# A nanobody against a MazF family transcriptional regulator

The surface covered by this nanobody combined a hydrophobic patch of β-strands, an acidic loop and an arginine on a nearby helix. It belonged to the target, a bacterial MazF family transcriptional regulator. All structures here were modelled, and all binding outcomes were predicted from them rather than measured.

Target sequence: MSQSPRRGDIWITDTGIRVLIISSTVYNEIPSEPTVIVVPVFDTEPDTGFGVDLGENDWAAPGLIASLRKARLTELRRRIGIQALTDVNNMLFRILATPDR

Starting nanobody: QVQLQESGGGLVQPGGSLRLSCAASGFLSDNDVLSWVRQAPGEGREWVSAIIWGSGAKYYADSVKGRFTIARDNVKNTLYLLMDSLKSDDTAVYYCARARSILGLPDPDTIWGQGTQVTVSS

A model of the two together, with the target as the first chain:
């Protein structure tokens, strides 16, 4: 059986774009749910200044958060630690909750 | 709706350069993601680079970073890909695409150009 994506995984997708899984592992294991929630990952800091350094030349782009079909995940690259996940959560909060001027 | 037309492909020696253009006819919103995607013979489509139309934020696949540059001209409604230090494994048909998100390329509402052939011969 293929393994279920876990929160904190970086996977390579069917187009070659890498993604960080940010949805919880419990959510990802729901058989009737075909998708996971992800953030794209690049090898350089996003131009926007809202990127998150995941180490090992991986940069999350939380502003590009998306739902992605599990079937589009082709290869597990690595797993990141809890601090990097917390940094992603904090950046998402900044992106979503910063008040308009 | 939006239509995309690529040009600028051709035959080039390894180490050479090419500039691809993608003219968009119709309206592009600030949130549209304009991408270059390539397909080598017998391979699936590989995302190469993207730009968020309004902000100009740029993203590159690892395989092309440092060699390729994506750019846009908002006035001419044109997307560009400047390709330097070309290698034989860059040989592919290069497509311009407009998606609603960087991960949305396979979605049915993605608009594709016709493609332009880039051949890097040793």
């Amino acid at each position: 059986m293929s393994q279920s994506p876990r929160r904190g995984d970086i996977w390579i997708t069917d187009t070659g774009i890498r993604v960080l899984i940010i949805s919880s592992t419990v959510y990802n294991e729901i058989p009737s749910e075909p998708t996971v929630i992800v953030v794209p990952v690049f090898d350089t800091e996003p131009d926007t200044g809202f990127g998150v350094d995941l180490g090992e030349n991986d940069w999350a782009a939380p502003g590009l958060i998306a739902s992605l079909r599990k079937a589009r995940l082709t290869e597990l690259r690595r797993r990141i630690g809890i601090q990097a996940l917390t940094d992603v959560n904090n950046m998402l909060f900044r992106i979503l909750a910063t008040p308009d001027r | 709706q939006v239509q995309l037309q690529e040009s600028g492909g051709g035959l080039v020696q390894p180490g050479g350069s090419l500039r691809l253009s993608c003219a968009a006819s119709g309206f592009l919103s600030d949130n549209d993601v304009l991408s270059w995607v390539r397909q080598a013979p017998g391979e699936g489509r590989e995302w190469v680079s993207a730009i968020i139309w309004g902000s100009g934020a740029k993203y590159y696949a690892d395989s092309v970073k440092g060699r390729f540059t994506i750019a846009r001209d908002n006035v001419k409604n044109t997307l560009y890909l400047l390709m330097d230090s070309l290698k034989s494994d860059d040989t592919a048909v290069y497509y311009c695409a407009r998606a609603r998100s960087i991960l949305g390329l396979p979605d049915p509402d993605t608009i594709w150009g016709q493609g332009t052939q880039v051949t890097v011969s040793s």

Numbering runs sequentially along each chain, without an antibody scheme. Initially, binder I102 and L103 in CDR3 lay against target I17, V19, P40, F42 and L64. In CDR2, K58 and Y59 reached target F42, P46 and D47, while framework W47 rested on target T15, I17 and F42. Each design was made from, and compared with, the best so far, called the parent sequence.

## CDR2 and the acidic loop

With S55->G and G104->R, the first design was predicted to bind more tightly. S55 had lacked a steady partner, whereas G55 formed a backbone hydrogen bond with target D47. Neither residue at CDR3 position 104 made a lasting contact. The binder shifted, bringing its I52 onto target F42 and its A57 onto F42 and P46. Binder W47 left target I17 and F42 and lost its hydrogen bond to T15. Glycine's flexibility may have helped, though its effect was not isolated. Both edits were carried forward.

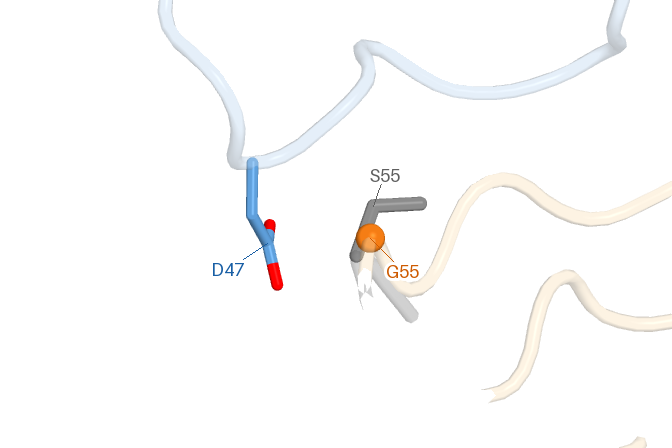
S55->G near target D47, with the old binder laid onto the new pose (old side chain gray, new orange, target residues blue). In every panel, a dashed line is a polar contact in that particular model; the description keeps to bonds found in a majority of the models.

The edits A57->T and K58->T were expected to hurt greatly. Binder A57 had nestled against target F42 and P46, while the backbone of binder K58 hydrogen-bonded to target D43 and T44. The variant could not be placed reliably. Branched threonines may have crowded this close approach between the chains.

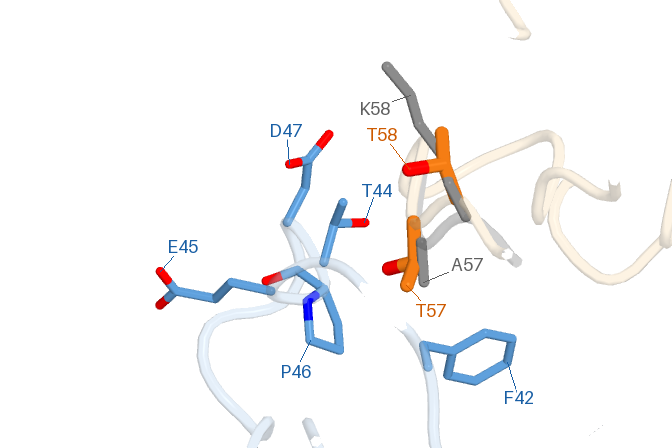
A57->T and K58->T, laid onto the earlier pose, near target F42, T44 and P46.

## The hydrophobic patch and its borders

After I102->E and L103->Y, the modelled interface deteriorated sharply. Binder I102 had lain on target I17, P40 and F42, and the L103 backbone had bonded to target R72. No dependable pose emerged, but burying a charge among nonpolar side chains is costly, and tyrosine added bulk next door.

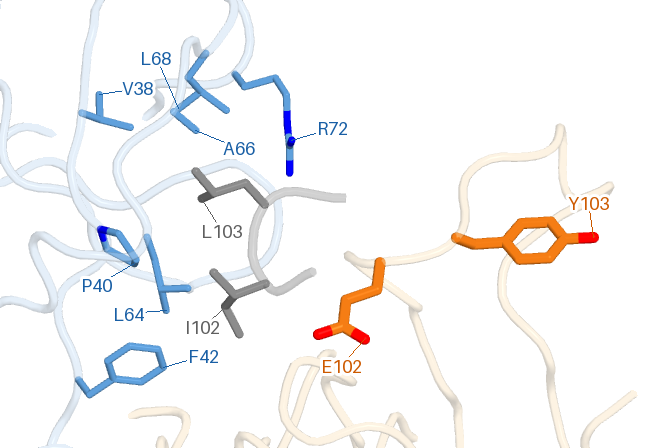
I102->E and L103->Y, laid onto the earlier pose, near target P40, F42, L64 and R72.

The design with Y59->K and L105->F was predicted to bind much more weakly. Binder Y59 had covered target G16 and I17, while L105 only grazed target T15 and I17. The new arrangement was uncertain. A ring can lie flat over the backbone exposed at a glycine, a fit that lysine would probably lose.

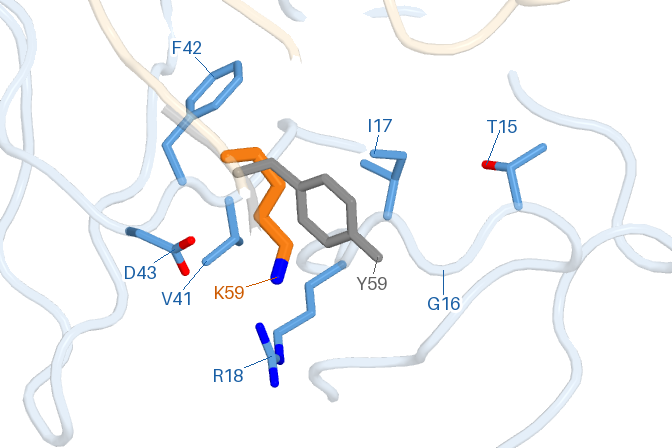
Y59->K near target G16, I17 and R18.

Pairing A57->V with K58->N also made the modelled interface much worse, leaving no trustworthy pose. Valine, like threonine, put a branch where binder A57 had fitted against target F42 and P46. Asparagine shortened a side chain that had leaned on target T44. Either could have been responsible.

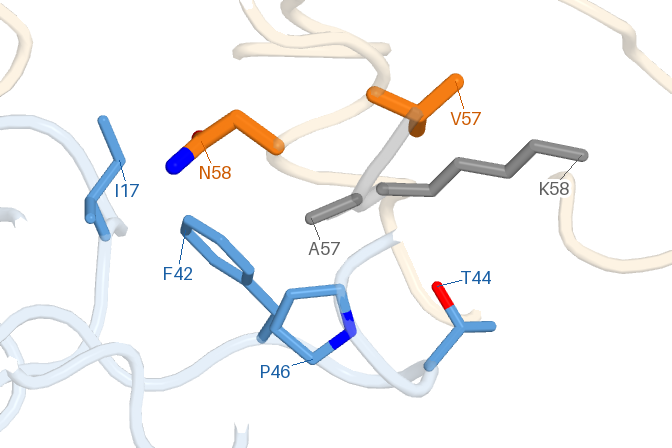
A57->V and K58->N near target F42, T44 and P46.

For G55->E with L103->F, the prediction was far weaker binding. Both original residues had used their backbones, bonding to target D47 and R72 respectively. The new contacts could not be established, though glutamate may have been repelled by target D47, and phenylalanine may have been too large.

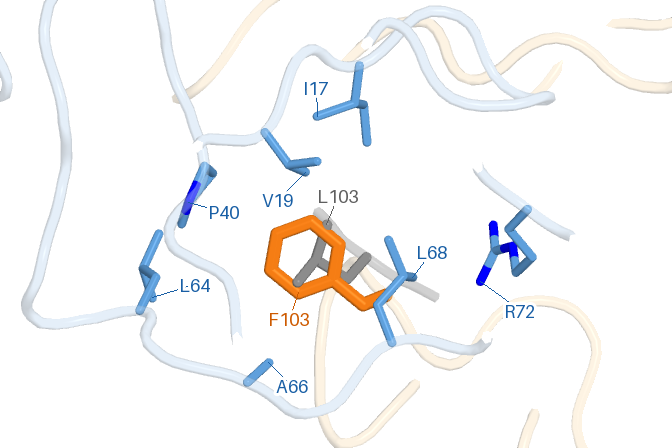
L103->F near target V19, P40, L68 and R72.

Combining G55->E with P106->E was expected to hurt as well, though less severely. Binder P106 had only brushed target T15, and the variant's placement was again unclear. An acid beside target D47 remained a plausible liability. None of these designs replaced the parent sequence.

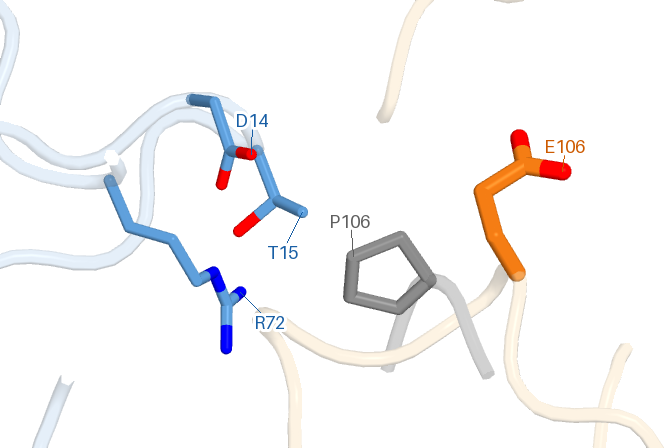
P106->E, laid onto the earlier pose, near target D14, T15 and R72.

## Along CDR2 and the neighbouring loops

With S29->F and G54->K, the modelled interface improved. CDR1 position 29 had no steady target contact before or after. Binder G54 had none either, but K54 came just within reach of target D47. Attraction between opposite charges may have contributed, although so light a contact explained little. Both edits joined the parent sequence.

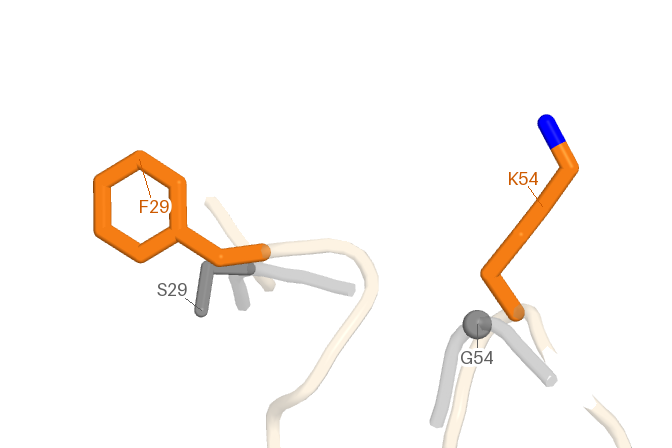
S29->F and G54->K, with no target residue close enough to be drawn.

The edits K58->R and L103->W gave a design predicted to bind more weakly. Binder R58 retained lysine's contacts with target D43 and T44. W103 kept the backbone bond to target R72, added a hydrogen bond to the backbone of target L64, and pressed against V19, V38, P40, A66 and L68. These contacts did not explain the decline, and showed that touching more of the target need not improve the prediction.

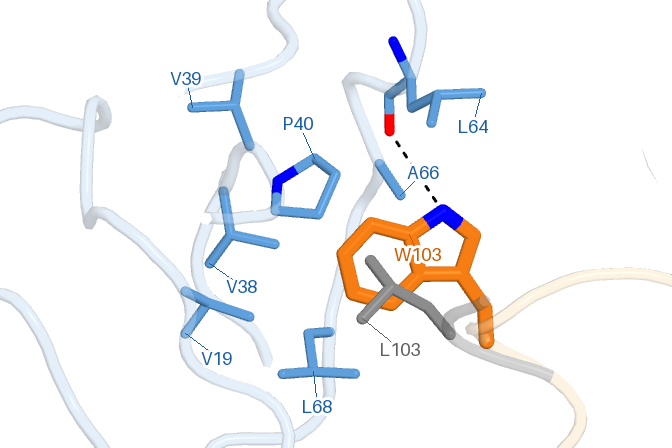
L103->W among target V19, V38, P40, L64, A66 and L68.

Under Y59->R and I102->Y, the modelled interface deteriorated greatly, and no convincing pose was found. Arginine, like lysine earlier, removed the ring lying over target G16 and I17. Tyrosine brought a polar hydroxyl to a position that had faced the nonpolar I17, P40 and F42 of the target. Both were plausible costs.

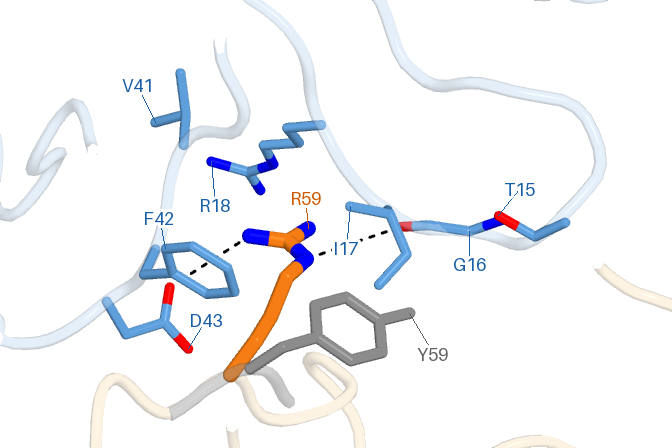
Y59->R near target G16, I17 and R18.

Together, K54->G and K58->T were expected to hurt badly. They removed the positive charge near target D47 and the long side chain against target T44. The binder's position was unresolved, but both designs containing T58 had fared poorly, casting suspicion on threonine there.

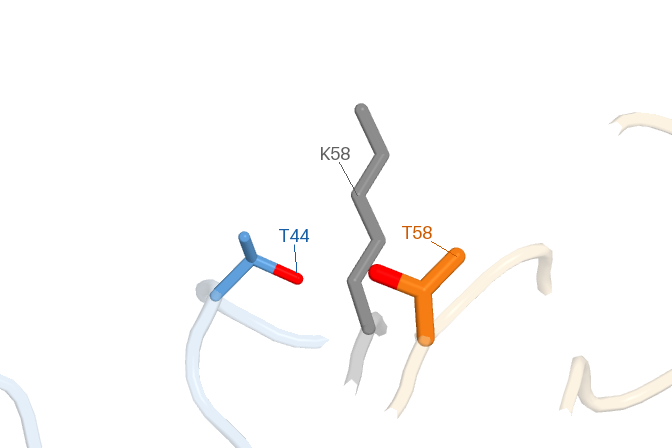
K58->T beside target T44.

Restoring two starting residues, K54->G and G55->S, weakened predicted binding. S55 still made the backbone bond to target D47, so that bond did not require glycine. However, position 54 lost its light contact, and the binder's own framework R72 lost a salt bridge to target D47. Poorer charge pairing around this aspartate was a possible cause.

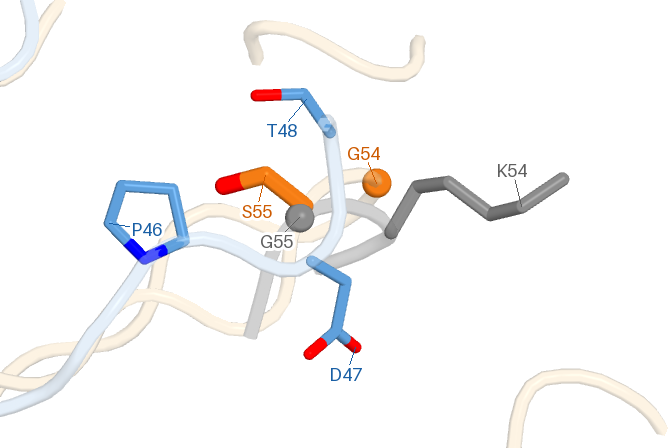
K54->G and G55->S near target P46, D47 and T48.

## CDR3 between the strands and the helix

The design carrying L105->P and P106->D was predicted to bind more tightly. In the parent sequence, the L105 backbone had bonded to target R72, and P106 had skimmed target T15. Now P105 rested on T15, and D106 formed a salt bridge with that arginine. Binder L103 exchanged its bond to target R72 for contact with V38, and binder R104 gained a hydrogen bond to the backbone of target S67. The acid suited its positive partner, while the relocated proline may have reshaped the loop. Both edits were kept.

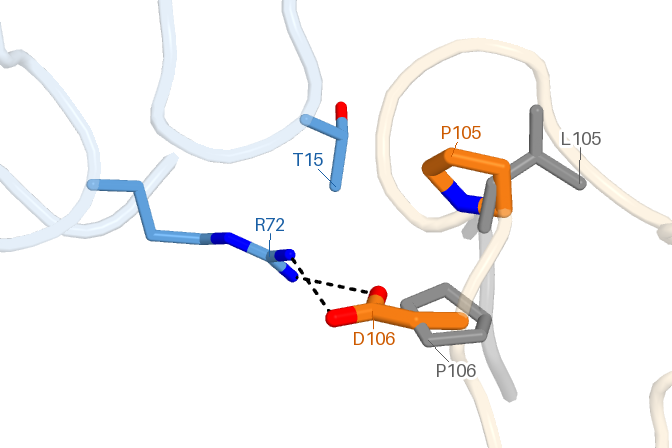
L105->P and P106->D near target T15 and R72.

With K54->I and R104->N, predicted binding became far weaker. I54 still grazed target D47 but offered no complementary charge. The shorter N104 hydrogen-bonded to target R72 instead of the S67 backbone. Lost charge, lost reach or both could have mattered.

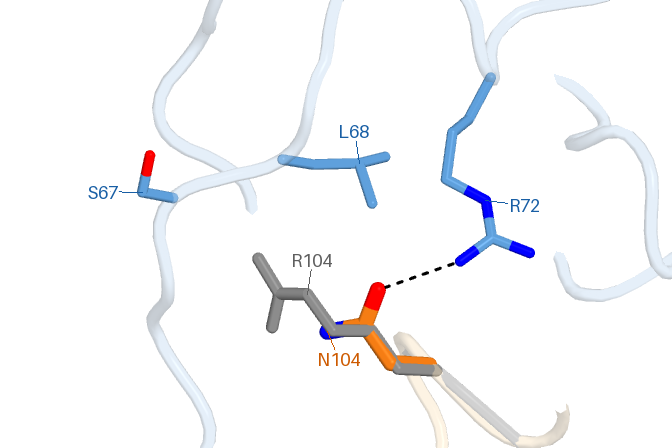
R104->N near target S67, L68 and R72.

The pair G55->R and I102->V was expected to hurt. R55 preserved the backbone bond to target D47 and added contacts with T48 and L64. V102 met the same target residues as isoleucine, but binder L103 came away from target P40. The smaller valine may have filled the patch less well, or arginine may have strained CDR2.

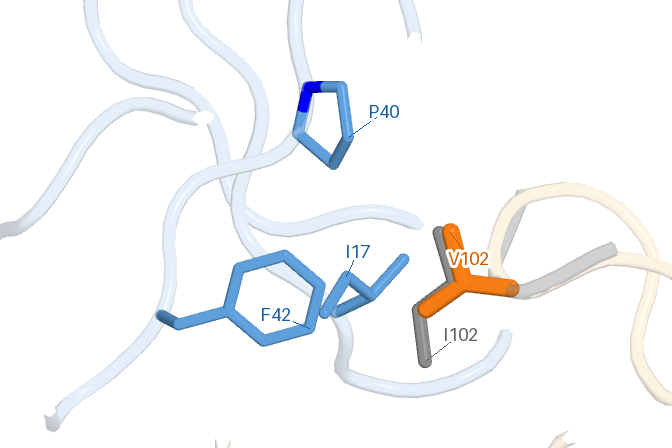
I102->V against target I17, P40 and F42.

After I52->W and I102->F, predicted binding was about the same. Binder I52 had touched only target F42, whereas W52 also reached P46, T48 and L64. Binder F102 retained target I17, P40 and F42 as partners. These larger hydrophobic residues appeared tolerable together but brought no clear gain, so the parent sequence stayed.

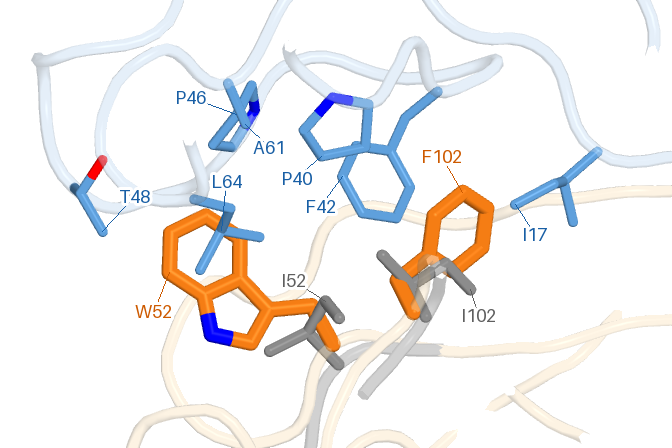
I52->W and I102->F near target I17, P40, F42, P46, T48 and L64.

The edits L103->V and D106->L made the modelled interface deteriorate greatly. V103 kept target P40 but traded V38 for V19. L106 settled on target T15, giving up the salt bridge to target R72. Elsewhere, binder W47 gained target I17, but binder K58 and Y60 stopped packing against target T44 and D43, and binder D62 lost its salt bridge to target R77. The missing charge pairs probably contributed.

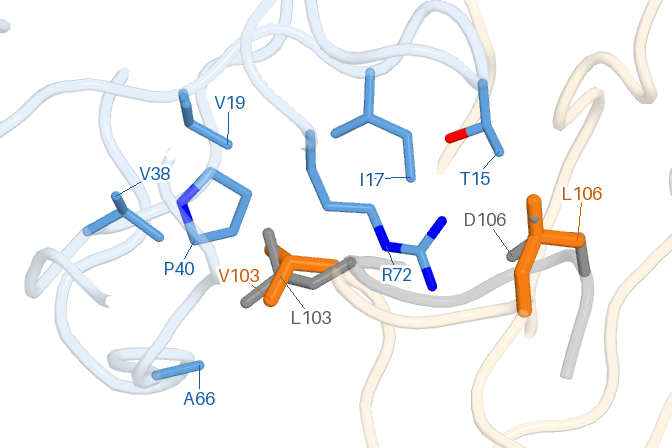
L103->V and D106->L near target T15, V19, V38, P40 and R72.

## The whole interface

The best design carried S29->F, G54->K, S55->G, G104->R, L105->P and P106->D. It was predicted to bind far more tightly than the starting nanobody, with moderate confidence in its modelled interface.

Final nanobody: QVQLQESGGGLVQPGGSLRLSCAASGFLFDNDVLSWVRQAPGEGREWVSAIIWKGGAKYYADSVKGRFTIARDNVKNTLYLLMDSLKSDDTAVYYCARARSILRPDDPDTIWGQGTQVTVSS

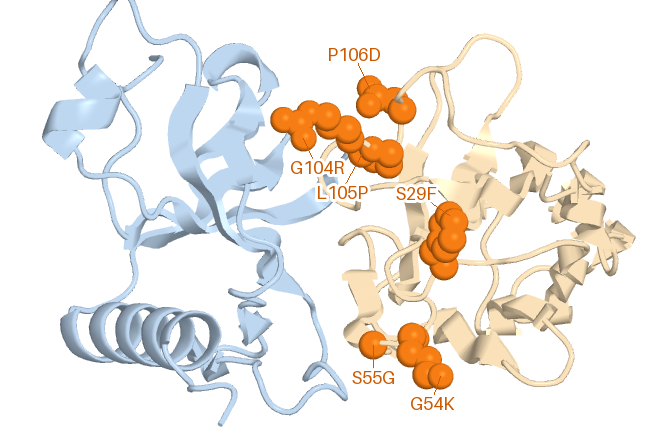
The final complex, with the target pale blue, the binder pale orange and side chains that differ from the start as orange spheres.

Because edits came in pairs, preferences at single positions remained inferences. At the centre, the predictions favored hydrophobic binder residues: I102 and L103 over target I17, V38, P40 and F42, with I52 also on F42. In CDR2, they favored a small A57, a long K58 with its backbone bonded to target D43 and T44, and an aromatic Y59 over target G16 and I17.

Around the rim, they favored complementary charges. Binder K54 and R72 lay near target D47, alongside a compact G55, and binder D62 and K65 paired with target R77 and D43 respectively. In CDR3, an acidic D106 faced target R72, with P105 on target T15 and a long R104 reaching target S67.

The predictions argued against designs with an acid at binder position 55, branching at 57, short polar residues at 58, a positive charge at 59, polar groups at 102 or aromatic rings at 103. They also disfavored designs that gave up the charges at 54, 104 or 106.